# Fitting a nanobody to elongation factor 1-beta

A serine sits in a short loop of elongation factor 1-beta from a Euryarchaeota archaeon, offering both its backbone and its hydroxyl for hydrogen bonds. Nearby lie a strand and a largely nonpolar helical surface, and together they form the site our nanobody faces.

Target sequence: MPRPIRFVSMSGLFLHRAVRCAMGSVAVTFRIMPDDADTDLESIRSRVRSTLGSALRDLREQPVAFGLKAILAVAVVSDASGGSDPLEQSLAAIPGVGSVETVDVTLI

Starting nanobody: QVQLQESGGGLVQAGGSLRLSCAASGSTLGDNLITWYRQAPGKQREWVATMLPSGPIVYASSVEGRFTLSRDNAKNTVYLQMNSLKPEDTAVYYCNLNTRDGSYWGQGTQVTVSS

Predicted complex (target, then binder):
Amino acid sequence: MPRPIRFVSMSGLFLHRAVRCAMGSVAVTFRIMPDDADTDLESIRSRVRSTLGSALRDLREQPVAFGLKAILAVAVVSDASGGSDPLEQSLAAIPGVGSVETVDVTLI
Amino acid sequence: QVQLQESGGGLVQAGGSLRLSCAASGSTLGDNLITWYRQAPGKQREWVATMLPSGPIVYASSVEGRFTLSRDNAKNTVYLQMNSLKPEDTAVYYCNLNTRDGSYWGQGTQVTVSS
């Protein structure tokens, strides 16, 4: 049975930003580690943008050790239950990526 | 206003096939994430398959090899081809379009697989 459309503002408090009742969105932060210190980070960044498309909200580099940087990607996905799994799997499949770790999940 | 309309569900015998459709209006499929979920009675909504804007299509392990996602940009429609169906595939199937402006769901289409 599909979930009925509800207005969350039934609590009597109406926020300026319309609340999409029964619809959860989460901001997920992935830490993407290259498989080698010599890996071309620009190539990975470009593939992250094309892979995540409109879901991608922020993309930056994070120093993690001498000569080694990680990529932090923030994406917004619709449903928290299993919703970020395909993104994590797709990011892990990018050439040059050694690992992908979800380091934050925030309801928005 | 963005709207999604699922169709193609029905009753099928185990081993059979169905093709589900998700037609979008008010937004293009474009650069957005498109995901199928399903929900069996008494169970949580389960991720089935996602089409990312670029890169591989990703499937849940329970359906990999049996289900295939595709899209027709001219018709603004996503398809879920379901082959080798099993009774455990019985569920309401939902299409989700994840855009910069919001997340949108269809009403769902019932798939029932009899043994």

Every structure and outcome here is computed, so the verdicts reflect predictions and not measured affinities. Numbering is sequential along each chain, with no antibody scheme applied.

The serine is target Ser54, which the binder's CDR1 loop meets through Asp31 and Asn32. CDR2 lies against the helices, and CDR3 reaches the strand at target Val76. Each step makes one change to the template, meaning the best design so far.

## Step 1: p.Pro53Met

Problem: Binder Pro53, in CDR2, rests against target Leu52 and Gly53. What does a long, flexible methionine do here?

Solution: Predicted affinity decreases sharply. The variant has no reliable docking position, so its contacts are unknown. Proline's ring may be holding CDR2 in shape.

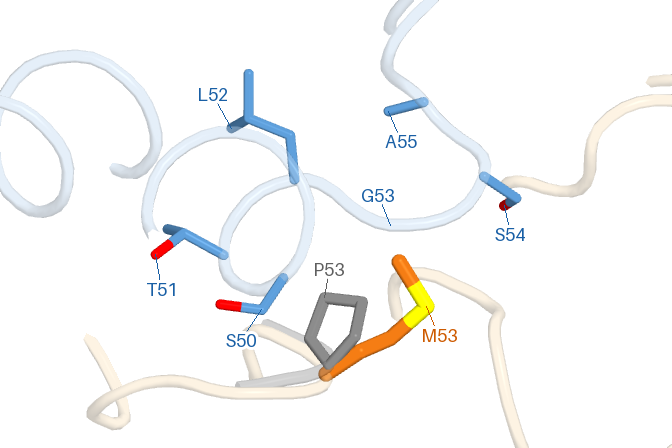
The p.Pro53Met variant laid onto the template's pose, with the old side chain gray, the new one orange and target Ser50 through Ala55 blue. Each close-up shows one of several predicted models, with close polar atoms joined by dashes; the description keeps to bonds found in a majority of the models.

## Step 2: p.Pro53Thr

Problem: Threonine is smaller than methionine and carries a hydroxyl. Can it replace binder Pro53 against target Leu52 and Gly53?

Solution: Again there is a large decrease in predicted affinity. Threonine hydrogen-bonds to the backbone of target Ser50 and Thr51 and still touches Gly53, but leaves Leu52. New hydrogen bonds apparently cannot make up for proline's fit and rigidity.

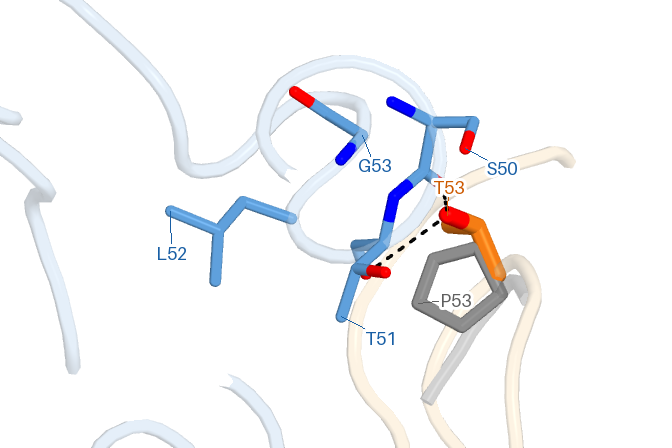
The p.Pro53Thr change beside target Ser50, Thr51, Leu52 and Gly53.

## Step 3: p.Thr99Ala

Problem: In CDR3, binder Thr99 only grazes target Ser54 and Arg57. Does trimming it to alanine matter?

Solution: Predicted affinity is about unchanged, and the template keeps threonine. Alanine grazes the same residues, suggesting that this side chain adds little directly.

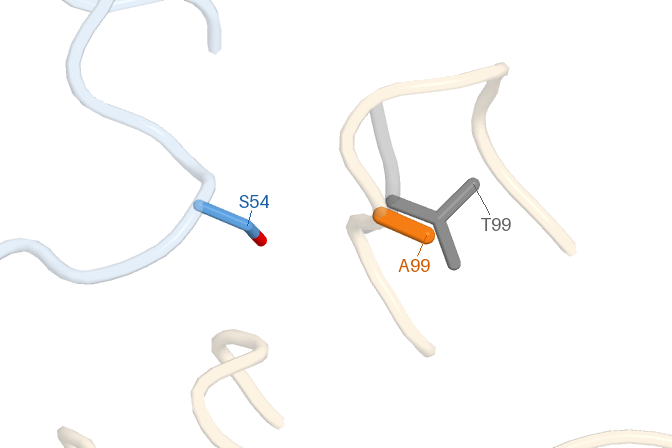
The p.Thr99Ala change near target Ser54.

## Step 4: p.Leu52Tyr

Problem: The binder's own Leu52, in CDR2, lies against target Thr51 and Leu87. How does tyrosine fare there?

Solution: Predicted affinity decreases steeply. No dependable pose emerges. One possibility is that this mostly nonpolar patch cannot accommodate the hydroxyl at the ring's tip.

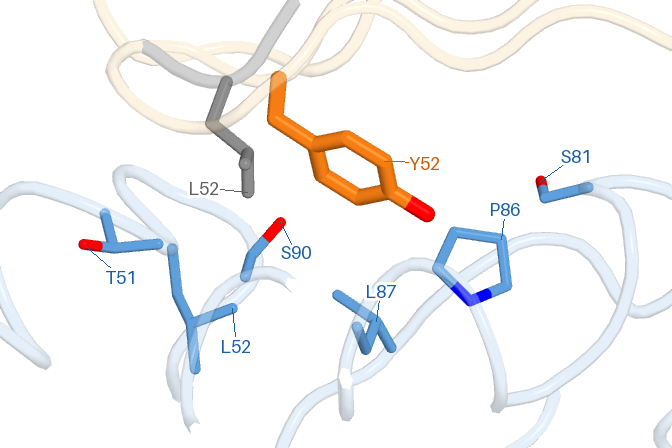
The p.Leu52Tyr change with target Thr51, Leu52, Pro86, Leu87 and Ser90.

## Step 5: p.Arg100Tyr

Problem: Binder Arg100, in CDR3, sits close to target Arg57, and both are positive. What happens with a neutral tyrosine?

Solution: The result is a large decrease in predicted affinity. Tyrosine leans on target Ser54, while binder Asp31 loses its packing with target Gly53, as does binder Ser54 with target Ser50. Any relief from repulsion seems outweighed by a poorer fit.

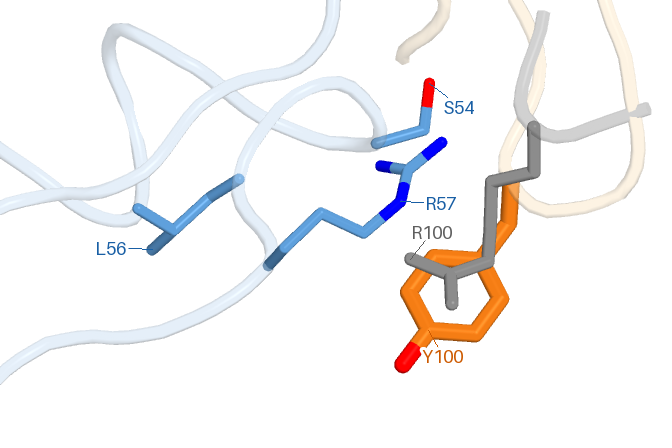
The p.Arg100Tyr change beside target Ser54, Leu56 and Arg57.

## Step 6: p.Arg100Trp

Problem: Tryptophan offers a broader ring. How does it compare with binder Arg100 next to target Arg57?

Solution: Predicted affinity decreases, though less than with tyrosine. Tryptophan also settles on target Ser54, without the losses elsewhere, which may explain the smaller cost.

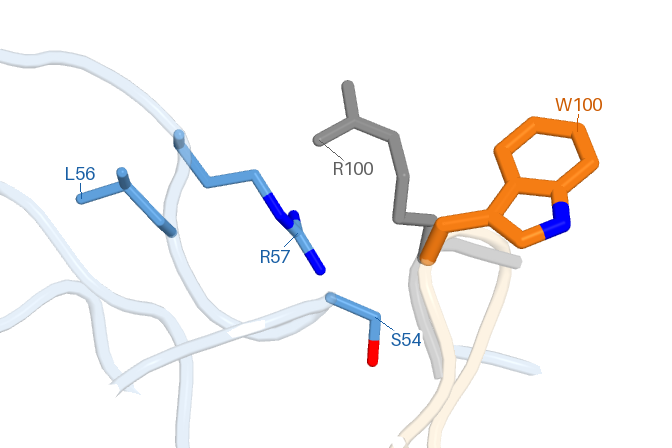
The p.Arg100Trp change beside target Ser54, Leu56 and Arg57.

## Step 7: p.Thr50Asp

Problem: Binder Thr50, in CDR2, touches target Pro86. What follows if it becomes a negatively charged aspartate?

Solution: Predicted affinity decreases greatly. The binder cannot be placed with confidence. Burying a carboxylate against proline is probably costly, since the charge gives up water and finds no partner.

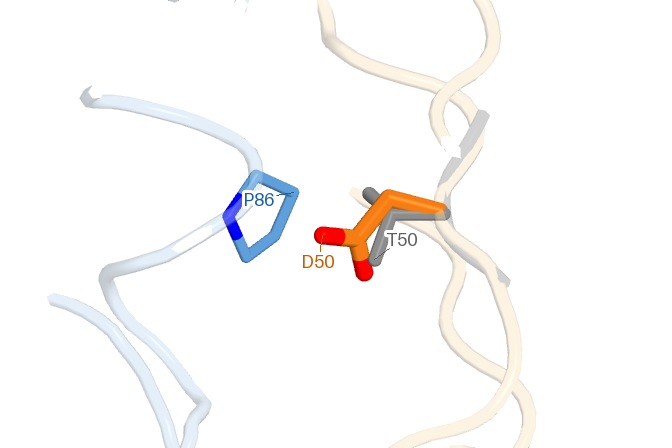
The p.Thr50Asp variant laid onto the template's pose near target Pro86.

## Step 8: p.Arg100Asn

Problem: Does a small, polar asparagine suit the spot where binder Arg100 approaches target Arg57?

Solution: Predicted affinity decreases, so the starting design remains the template. Asparagine contacts target Ser54, and the packing lost with tyrosine is lost again. Arginine's long, flexible chain may be worth more than its charge costs, though the contacts do not settle this.

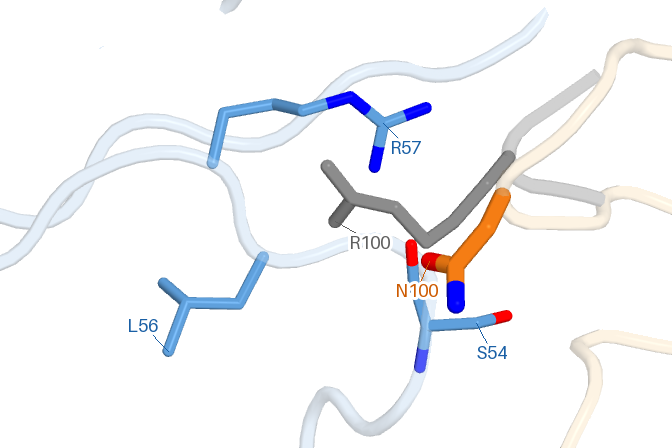
The p.Arg100Asn change beside target Ser54, Leu56 and Arg57.

## Step 9: p.Asp31Tyr

Problem: Binder Asp31, in CDR1, sits against target Gly53 and uses its backbone to hydrogen-bond with target Ser54. What is the effect of tyrosine?

Solution: A steep decrease in predicted affinity follows. Tyrosine merely brushes those residues, and the hydrogen bonds disappear despite new framework contacts elsewhere. The bulky ring probably keeps the backbones apart.

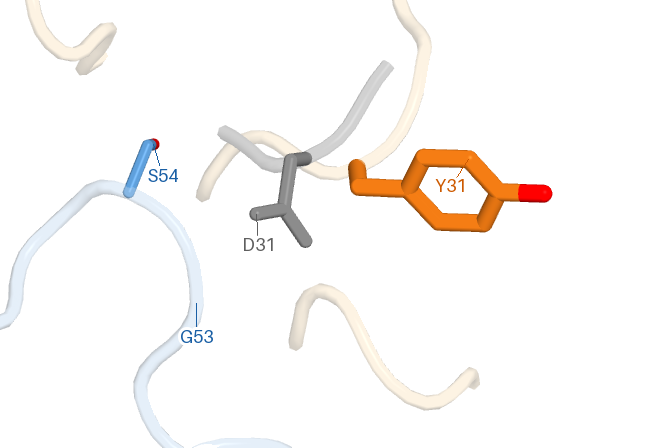
The p.Asp31Tyr change with target Gly53 and Ser54.

## Step 10: p.Ser103Gly

Problem: Binder Ser103, in CDR3, has only glancing contact with target Ser25 and Ser78. What if glycine removes its side chain?

Solution: Predicted affinity increases, and this variant becomes the template. Glycine itself only skims target Ser78, but binder Asn98 gains a hydrogen bond to that residue. A more flexible backbone may let CDR3 settle against the strand.

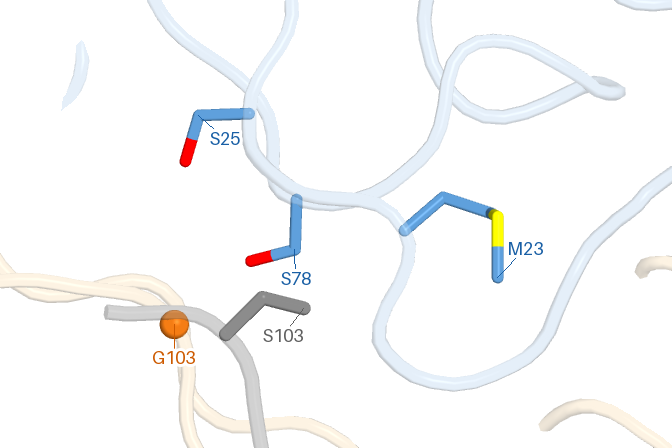
The p.Ser103Gly change near target Met23, Ser25 and Ser78.

## Step 11: p.Asn98Leu

Problem: Binder Asn98, in CDR3, hydrogen-bonds to target Ser78 and the Val76 backbone, touches Val77, and bonds through its own backbone to target Ser54. Can leucine, similar in size but nonpolar, take over?

Solution: Predicted affinity decreases sharply. No trustworthy pose is found. Leucine lacks an amide, so it likely leaves the strand's polar groups without a partner.

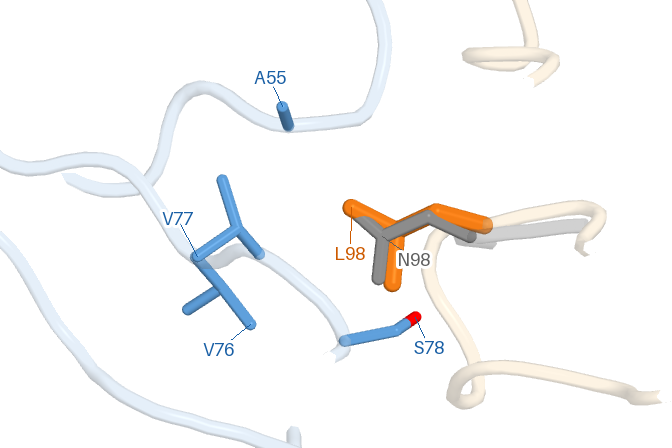
The p.Asn98Leu change with target Ala55, Val76, Val77 and Ser78.

## Step 12: p.Leu52Phe

Problem: Binder Leu52 now contacts target Thr51, Leu87 and Ser90. How does phenylalanine fit among them?

Solution: Predicted affinity increases, and Phe52 joins Gly103 in the template. The ring keeps those neighbours and adds target Leu52 and Pro86, although binder Thr50 lets go of that proline. Wider nonpolar coverage is the likely benefit. The contrast with tyrosine points to its hydroxyl, with the caution that the templates differ.

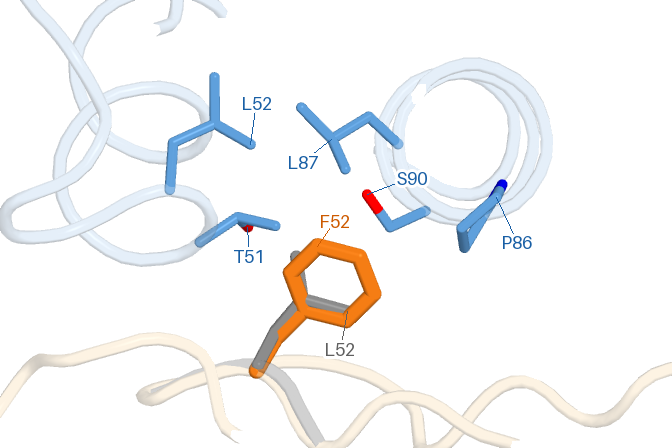
The p.Leu52Phe change, with the old binder laid onto the new pose, among target Thr51, Leu52, Pro86, Leu87 and Ser90.

## Step 13: p.Leu33Tyr

Problem: Binder Leu33, in CDR1, nestles against target Leu52, Ala55 and Leu87. What does tyrosine bring to this cluster?

Solution: It brings a large decrease in predicted affinity. The docking becomes uncertain, perhaps because tyrosine is too long or too polar for this hydrophobic space.

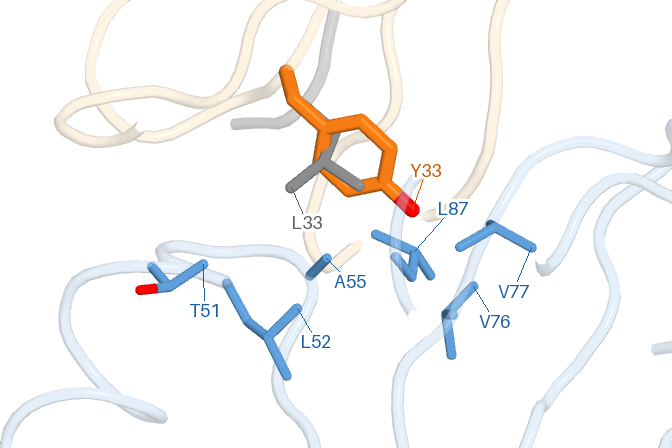
The p.Leu33Tyr change with target Leu52, Ala55, Val77 and Leu87.

## Step 14: p.Leu33Ile

Problem: Isoleucine has leucine's atoms but branches nearer the backbone. How does it compare with binder Leu33 against target Leu52, Ala55 and Leu87?

Solution: Predicted affinity increases, and Ile33 is carried forward. It retains only target Ala55, while binder Phe52 leaves target Leu52 and binder Pro56 moves from target Ser90 to Ala93. These contacts do not readily explain the gain.

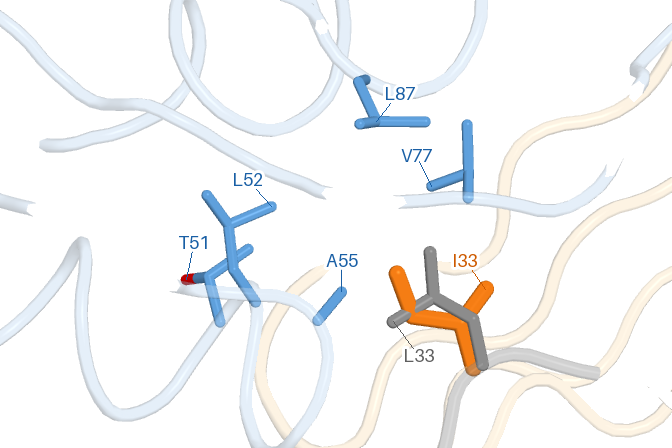
The p.Leu33Ile change with target Leu52, Ala55, Val77 and Leu87.

## Step 15: p.Asp31Asn

Problem: Binder Asp31 touches target Gly53 and Ser54, with its backbone hydrogen-bonded to the serine. What happens when asparagine keeps the shape but drops the charge?

Solution: Predicted affinity holds roughly steady, and Asp31 stays. Asparagine loses the packing against target Ser54 but preserves the hydrogen bonds and the Gly53 contact. Size appears to matter more than charge here.

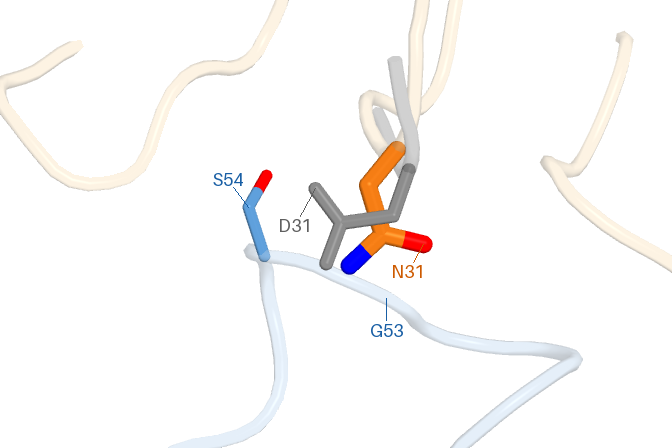
The p.Asp31Asn change with target Gly53 and Ser54.

## Step 16: p.Thr99Ala

Problem: Binder Thr99 still only brushes target Ser54 and Arg57. What does alanine do in the current template?

Solution: This time predicted affinity decreases. Alanine grazes only target Ser54, a difference too faint to explain the result convincingly. Threonine may help support CDR3 in this background, so a once neutral change need not stay neutral.

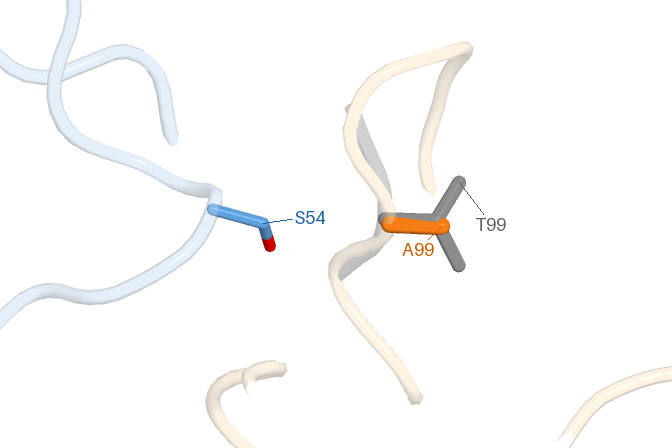
The p.Thr99Ala change beside target Ser54.

## Step 17: p.Pro56Asn

Problem: Binder Pro56, in CDR2, rests on target Ala93 in a helix. How does a polar asparagine perform there?

Solution: Predicted affinity decreases by a wide margin. Asparagine hydrogen-bonds to target Ser90, but the pose shifts. Binder Asp31 loses its packing on the target loop, and binder Asn98 loses its bond to target Ser54. Proline probably helps keep the whole binder aligned.

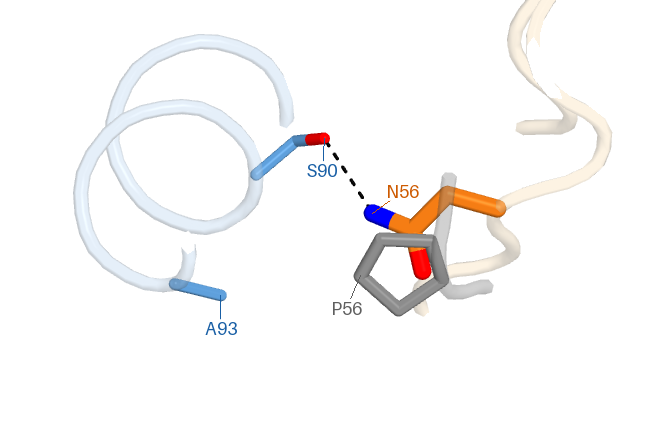
The p.Pro56Asn change near target Ser90 and Ala93.

## The resulting design: p.Leu33Ile + p.Leu52Phe + p.Ser103Gly

The best design carries the changes from steps 10, 12 and 14, and its predicted affinity is far above that of the starting nanobody.

Final sequence: QVQLQESGGGLVQAGGSLRLSCAASGSTLGDNIITWYRQAPGKQREWVATMFPSGPIVYASSVEGRFTLSRDNAKNTVYLQMNSLKPEDTAVYYCNLNTRDGGYWGQGTQVTVSS

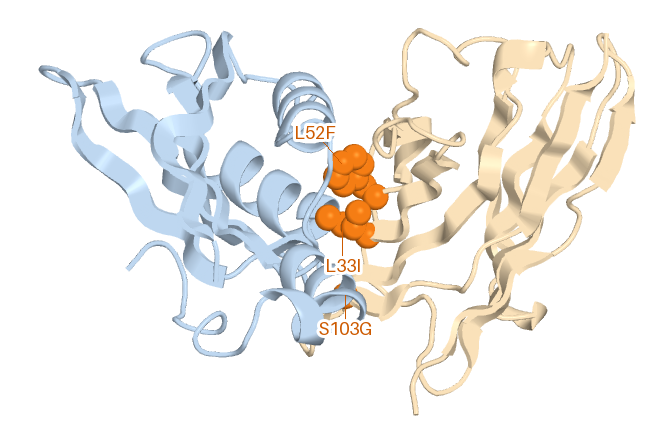
The whole final complex, with the target pale blue, the binder pale orange and the side chains that differ from the start as orange spheres.

## What this target wants from a binder

Against the target's helices, the predictions favor nonpolar side chains of the appropriate shape. Binder Phe52 covers target Thr51, Pro86, Leu87 and Ser90, while binder Pro53 and Pro56 supply packing and, probably, stiffness. Nearby, binder position 33 favors an aliphatic residue, with isoleucine over target Ala55 the best tried.

Along the target's loop and strand, they favor compact polar residues. Aspartate or asparagine at binder position 31 preserves the backbone bonds to target Ser54, and binder Asn98 links that serine to the strand from target Val76 to Ser78. Elsewhere in CDR3, the preferred residues are Gly103, Thr99 and Arg100, which ends up packed against target Arg57 despite the like charge.

The predictions disfavor tyrosine at binder positions 31, 33 and 52, aspartate facing target Pro86, and leucine in place of binder Asn98. They also argue against replacing binder Arg100 just to remove its charge, or trading either CDR2 proline for a new hydrogen bond.